The target is a bacterial Archease domain-containing protein, and the starting design is a 64-residue minibinder.

Target sequence: MDYRFVDHTGDFALEVEAADPEAAVEATARGLLHLLTDAPESVREVETRPITLEALDGASLLVELGNELLYLFEAEGFLWSRLVLTPGGPSPMEGALEGTLHGEPFDPSRHPIARPFKAVTHHGALLRSDAAGTEARIIVDL

Starting design: MERIVIEGSSKTAEEARRIHEEVRKEARRLARENGLRYSITRIYYRDENGEFRWKIVLYFEPLQ

A model of the two together, with the target as the first chain:
């Protein structure tokens, strides 16, 4: 962990180590839910939404993903539980993803929100992969 | 799919890093022994007292 990325009390770092780039991207979406709520299990997987993103590189892709999830939550009232990338789809290492979000409409009576956040920033964003695995990082502005 | 959540705080970055390495080593061992695909997600920040707060989410699923 590199705590230099959390110099301000309003910043949260989310870091992932995973077996492969697809697992790292999926875990990033899962981690953002765990940041947003202390009851991630309250989100039922009864609705799906397709998601396709293209960015300049893998780090930018993670930022675009986080901000898309935030948009879906705040503007459309969709609360995700899980991202599943399409097998054989575009590589996150090349700045692209295709997949399915599982979740449900946000219900304030059932879905406690602990840490509403404003944005995922490009500062400190990382997606790196080698033979040992994949590392991802984003910084979240509260 | 198996999910484990560990939460805590540390006074220094070195202590936090040491704890993370112990969790990482055990997660990798469990994944290898059980033929599982894994991810380790860490959420962390510095609180008002300068302490490092952290949450670690371990996720395991079958290979293939």
């Amino acid at each position: 962990m590199d705590y230099r990325f959390v110099d301000h009390t309003g910043d949260f770092a989310l870091e992932v180590e995973a077996a492969d780039p697809e697992a790292a991207v999926e875990a990033t979406a899962r981690g953002l839910l765990h940041l947003l709520t202390d009851a991630p299990e309250s989100v039922r997987e009864v609705e799906t939404r397709p998601i396709t993103l293209e960015a300049l590189d893998g780090a930018s892709l993670l930022v675009e993903l986080g901000n898309e999830l935030l948009y879906l939550f705040e503007a459309e009232g969709f609360l995700w539980s899980r991202l599943v990338l399409t097998p054989g789809g575009p590589s996150p290492m090349e700045g692209a993803l295709e997949g399915t979000l599982h979740g449900e409409p946000f219900d304030p009576s059932r879905h406690p929100i602990a840490r509403p956040f404003k944005a995922v920033t490009h500062h400190g964003a990382l997606l790196r992969s080698d033979a040992a695995g994949t590392e991802a990082r984003i910084i979240v502005d509260l | 799919m198996e999910r484990i959540v560990i939460e805590g705080s540390s006074k220094t970055a070195e202590e936090a890093r040491r704890i993370h390495e112990e969790v990482r080593k055990e997660a990798r061992r469990l994944a290898r022994e059980n033929g599982l695909r894994y991810s380790i997600t860490r959420i962390y920040y510095r609180d008002e007292n300068g302490e490092f707060r952290w949450k670690i989410v371990l996720y395991f699923e079958p290979l293939q």

The binder lays its second strand alongside the target strand running through Ala13, Glu15 and Glu17, pairing backbone to backbone. Its third strand rests against the target helix carrying Arg30 and His34, while its own helix reaches target Tyr3 and Glu17. All structures and binding effects described here are computed, not measured.

## Position 39

Problem: What does S39K, in the binder's second strand, do to the starting design?

Solution: The variant is predicted to bind far more weakly. Ser39 sits against target Ala18 and hydrogen-bonds to target Arg30. With lysine, no reliable binding pose emerges. A long, positive side chain may fit poorly here, and the starting design remains the current lead.

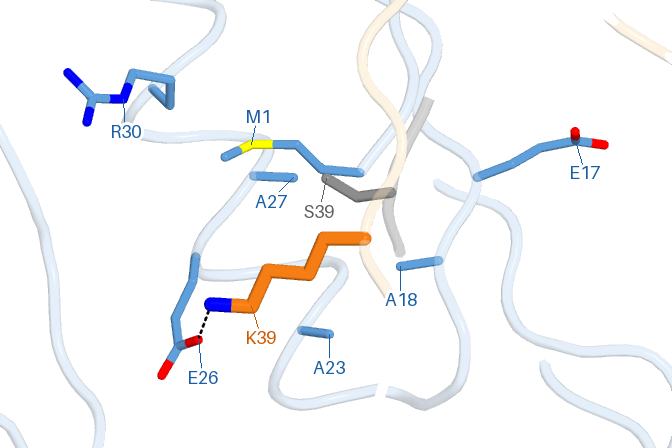
S39K near target Ala18, Ala23 and Arg30, with the old side chain gray, the new one orange and target residues blue. Here and below, any dashes link polar atoms that lie close in one sampled model; only those that persist from model to model count as bonds in the text.

## Positions 48 and 53

Problem: How do E48K in a loop and R53H in the third strand fare together?

Solution: The pair outperforms the starting design in silico and is carried forward. Glu48 only grazes target Thr9, and Lys48, Arg53 and His53 make no lasting target contact. The contacts do not explain the gain, and neither mutation can be credited alone.

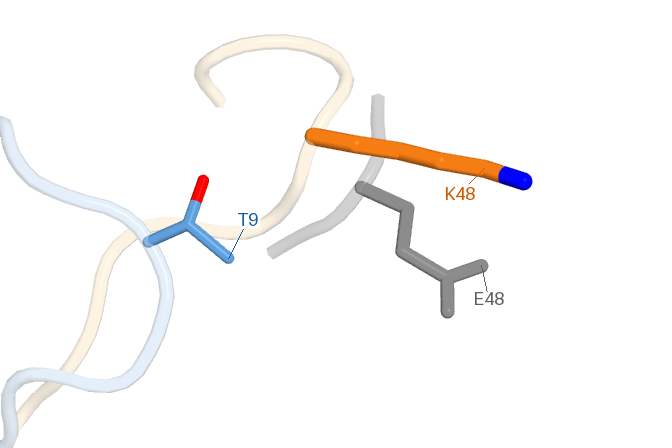
E48K beside target Thr9.

## Position 59

Problem: What happens when Y59F removes a hydroxyl from the third strand?

Solution: Predicted binding tightens, and this variant becomes the current lead. Both rings lie against target Arg30, suggesting that the ring supplies the useful contact and the hydroxyl is dispensable. Binder Arg42 also gains a salt bridge to target Glu17, though binder Arg37 and Tyr38 lose contacts.

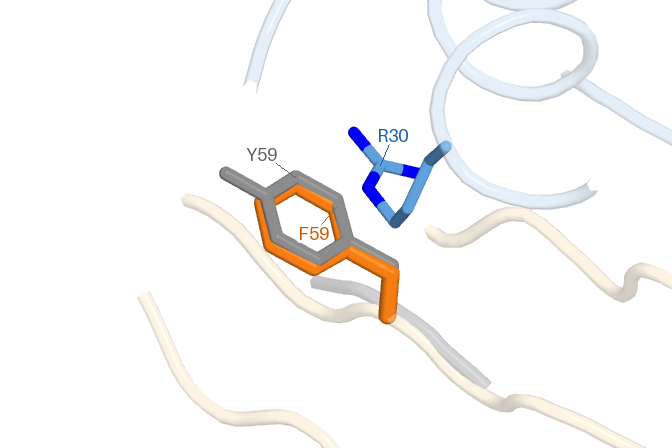
Y59F beside target Arg30.

## Position 40

Problem: How does I40A affect the second strand?

Solution: It makes a much poorer predicted binder than the current lead. Alanine keeps isoleucine's backbone hydrogen bonding to target Glu17, so that contact cannot account for the drop. The larger side chain may support the binder's own fold, holding the strand in position.

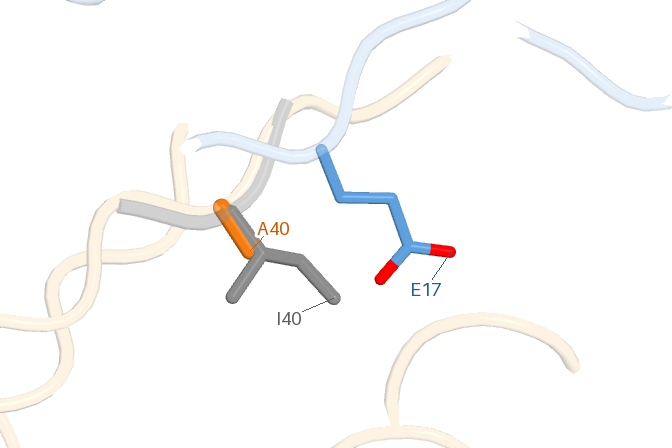
I40A beside target Glu17.

## Positions 5 and 59

Problem: What comes of combining V5H in the first strand with F59D in the third?

Solution: This variant underperforms the current lead by a wide margin in silico. His5 settles against target His34, which Val5 only brushes, but Asp59 gives up the ring's contact with target Arg30. Losing that packing is a plausible cause, although the two mutations are not tested separately.

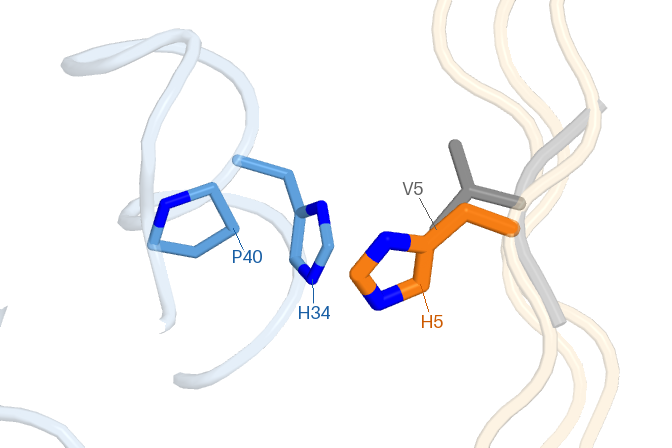
V5H near target His34 and Pro40.

## Position 41

Problem: What is the effect of T41Y, midway along the second strand?

Solution: Binding is predicted to be far weaker than for the current lead. Thr41 rests on target Leu14 and Val16. Tyrosine keeps Leu14, extends to target Arg30, Gly31 and His34, and hydrogen-bonds to His34. Despite this reach, the ring probably crowds the space between the target's strand and helix.

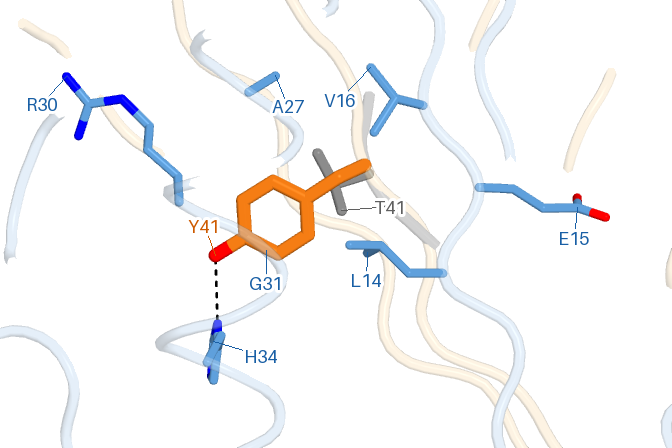
T41Y among target Leu14, Val16, Arg30, Gly31 and His34.

## Position 43

Problem: How does shortening a second-strand side chain with I43V play out?

Solution: The variant is a poorer predicted binder than the current lead. Ile43 spans target Leu14, Gly31, His34 and Leu35. Valine keeps the leucines and touches target Phe12, but no longer reaches Gly31 or His34. Isoleucine's extra carbon seems to help fill this largely hydrophobic patch.

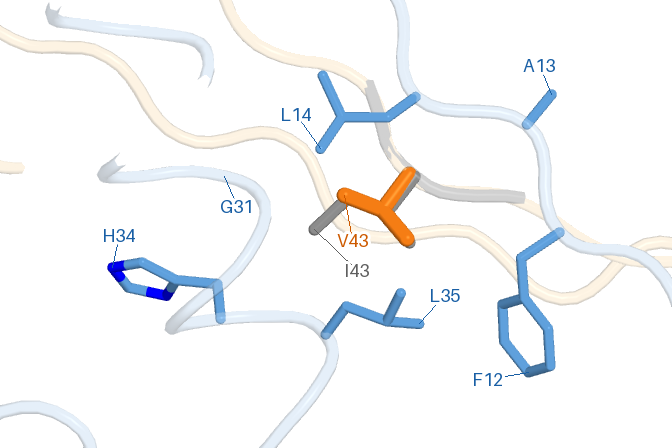
I43V among target Phe12, Leu14, Gly31, His34 and Leu35.

## Position 41 again

Problem: What does T41V do at this second-strand site?

Solution: It is predicted to bind more tightly and takes over as the current lead. Valine resembles threonine in shape, with a methyl replacing the hydroxyl. It keeps target Leu14 and trades target Val16 for Ala27. Taken with the tyrosine result, this suggests a snug site suited to a small, nonpolar side chain.

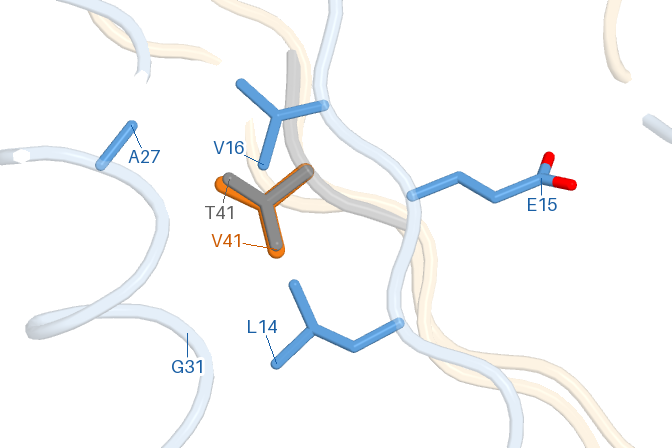
T41V near target Leu14, Val16 and Ala27.

## Position 39 again

Problem: How does S39K behave in a binder that now carries Val41?

Solution: It falls far short of the current lead in silico. Serine touches target Ala18, while lysine touches both Ala18 and Ala23, and binder Ile43 loses target Leu14. The alanines offer no partner for a charge, and accommodating lysine may disturb packing farther along the strand.

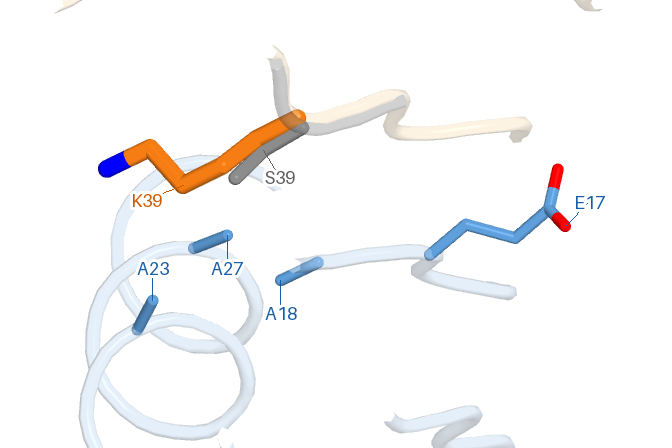
S39K near target Ala18, Ala23 and Ala27.

## Position 1

Problem: What follows from M1Y at the binder's N-terminus?

Solution: The variant is predicted to bind more weakly than the current lead. Binder Met1 has no stable target contact, and tyrosine merely skims target Glu45. Elsewhere, binder Ala13 loses target Tyr3 and binder Tyr44 loses target Met1. The cost may be indirect, since the local contacts explain little.

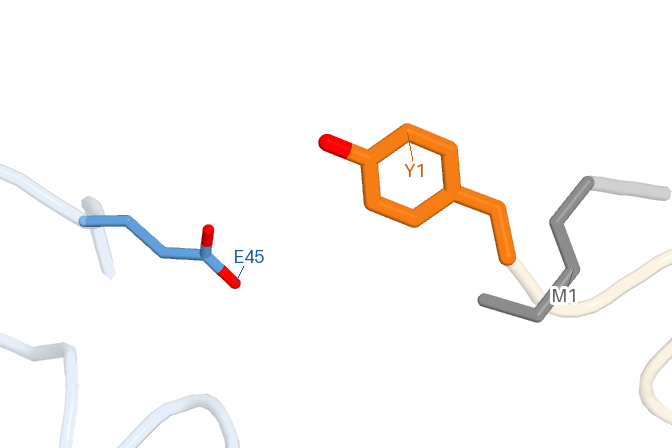
M1Y near target Glu45, with the old binder superimposed on the new pose.

## Position 46

Problem: What does reversing a charge with R46E do near the end of the second strand?

Solution: The result is a poorer predicted binder than the current lead. Arg46 forms a salt bridge with target Asp7, whereas glutamate only brushes target Thr9 and Gly10. Binder Tyr44 also loses contacts with the target's N-terminal segment. A positive charge opposite Asp7 probably helps secure this end of the interface.

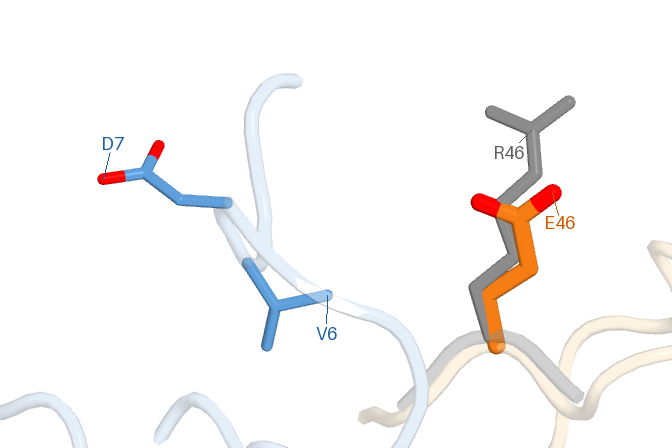
R46E near target Val6 and Asp7.

## Positions 39 and 46

Problem: How do S39K and R46E act in combination?

Solution: Together they are predicted to bind much more weakly than the current lead. Lys39 again adds target Ala23 to serine's contact with Ala18, Glu46 forfeits the salt bridge to target Asp7, and binder Val41 loses target Leu14. Each mutation is unfavorable alone, and their opposite charge changes bring no apparent rescue.

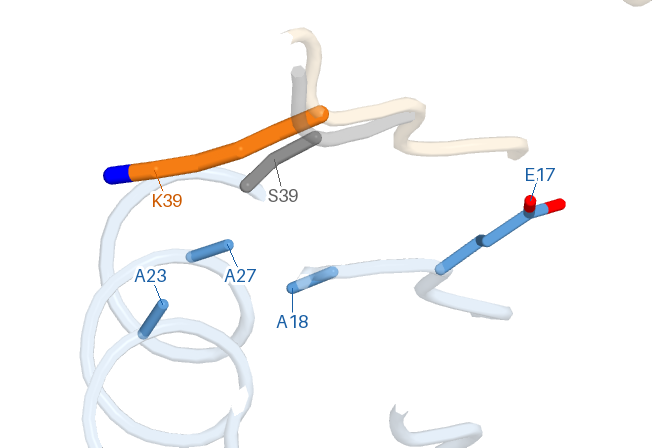
S39K near target Glu17, Ala18, Ala23 and Ala27.

## Position 42

Problem: What changes with R42S in the second strand?

Solution: The variant underperforms the current lead in silico. Serine preserves the backbone pairing with target Glu15 and the contact with target Met1, but loses arginine's packing and salt bridge with Glu15. This acidic stretch appears to reward a long, positive side chain on top of the strand pairing.

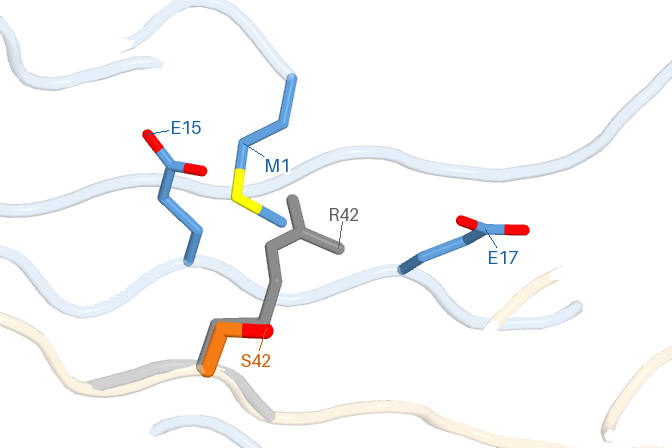
R42S near target Met1, Glu15 and Glu17.

## Position 40 again

Problem: How does I40R compare with the current lead?

Solution: Predicted binding is about the same, and Ile40 stays. Arginine retains the backbone bonding to target Glu17 and adds a salt bridge to it, while binder Ala13, His20 and Ser39 lose contacts. These changes may cancel, and arginine's long carbon stem may replace isoleucine's bulk in a way alanine cannot.

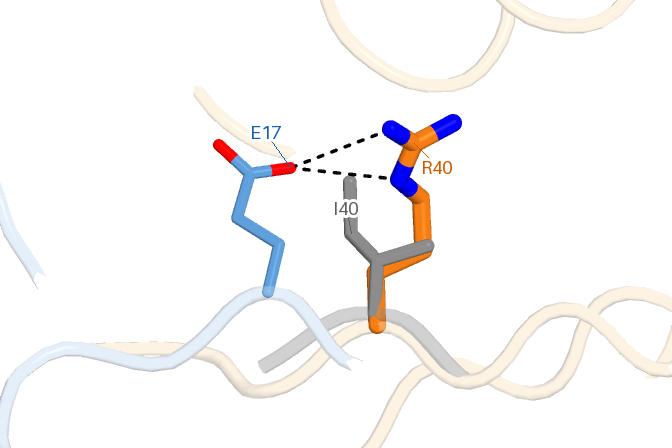
I40R beside target Glu17.

## Position 44

Problem: What happens when Y44K replaces a second-strand ring with a charged chain?

Solution: Binding is expected to be weaker than for the current lead. Tyr44 lies against target Met1, Asp2, Tyr3, Val6, Ala13 and Glu15, hydrogen-bonding to Glu15 and the Asp2 backbone. Lysine keeps the Ala13 backbone pairing and forms a salt bridge with Glu15, but lets go of the N-terminal segment. The new charge pair apparently cannot replace the ring's broad coverage.

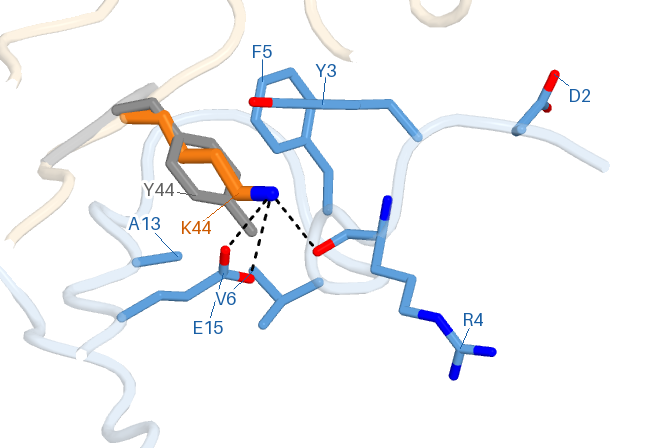
Y44K among target Asp2, Tyr3, Val6, Ala13 and Glu15.

## Histidine at position 40

Problem: What does I40H do at this second-strand position?

Solution: In silico, it underperforms the current lead badly. Backbone bonding to target Glu17 persists, and binder Arg28 gains a salt bridge there, so the contacts do not explain the loss. A rigid, polar ring may be unable to pack within the binder as isoleucine or a flexible arginine can.

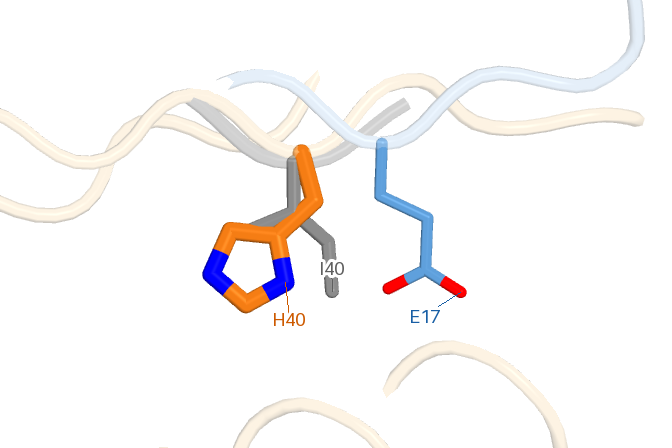
I40H beside target Glu17.

## Position 47

Problem: What is the consequence of D47Y at the end of the second strand?

Solution: It yields a far poorer predicted binder than the current lead. Asp47 just grazes target Thr9, and tyrosine finds no lasting partner. Binder His20 and Tyr44 lose target Met1, and binder Ala13 loses target Tyr3. Aspartate often stabilizes turns, so its removal may distort the adjoining loop, though the contacts cannot establish this.

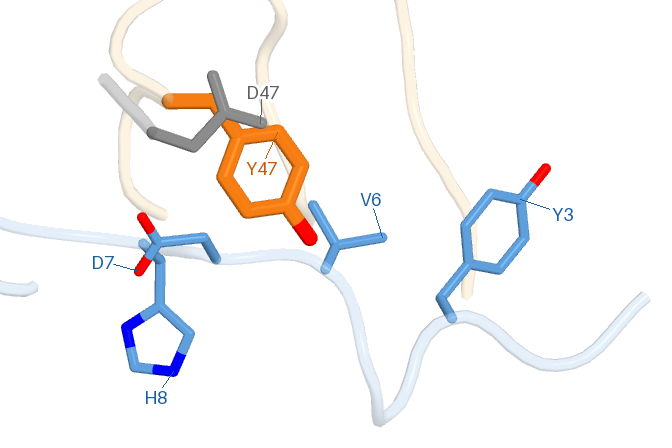
D47Y near target Tyr3, Val6, Asp7 and His8.

## What this target wants

The best design overall carries T41V, E48K, R53H and Y59F. It has a confidently modelled interface and is predicted to bind far more tightly than the starting design.

Final design: MERIVIEGSSKTAEEARRIHEEVRKEARRLARENGLRYSIVRIYYRDKNGEFHWKIVLFFEPLQ

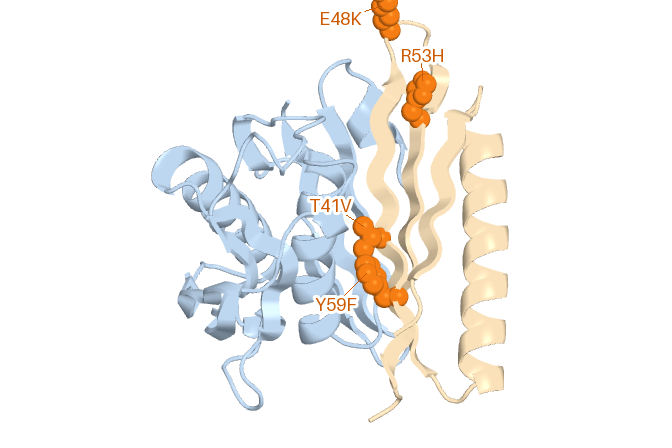
The final complex, with the target pale blue, the binder pale orange and side chains that differ from the start as orange spheres.

The predictions favor a binder strand that pairs with target Ala13, Glu15 and Glu17 and carries side chains matched to the surfaces on either side. Toward the target helix, they favor small Ser39, compact nonpolar Val41 against target Leu14 and Ala27, and the longer Ile43 against target Leu14, His34 and Leu35. On the neighboring strand, Phe59 provides a ring for target Arg30.

Along the strand's other face, they favor positive Arg42 for target Glu15, aromatic Tyr44 for the target's N-terminal segment, and positive Arg46 for target Asp7. Binder position 40 accepts isoleucine or arginine, and Asp47 is worth keeping despite its minimal contact. Lys48 and His53 are favored as a pair, for reasons the interface does not reveal.

In the binder, the predictions argue most strongly against lysine at 39, alanine or histidine at 40, tyrosine at 41 or 47, and His5 combined with Asp59. Shortening Arg42 or Ile43, replacing Tyr44 with lysine, reversing the charge at 46 and placing tyrosine at 1 also carry a predicted cost. Added contacts alone are a poor guide here, and a side chain's fit appears to matter more.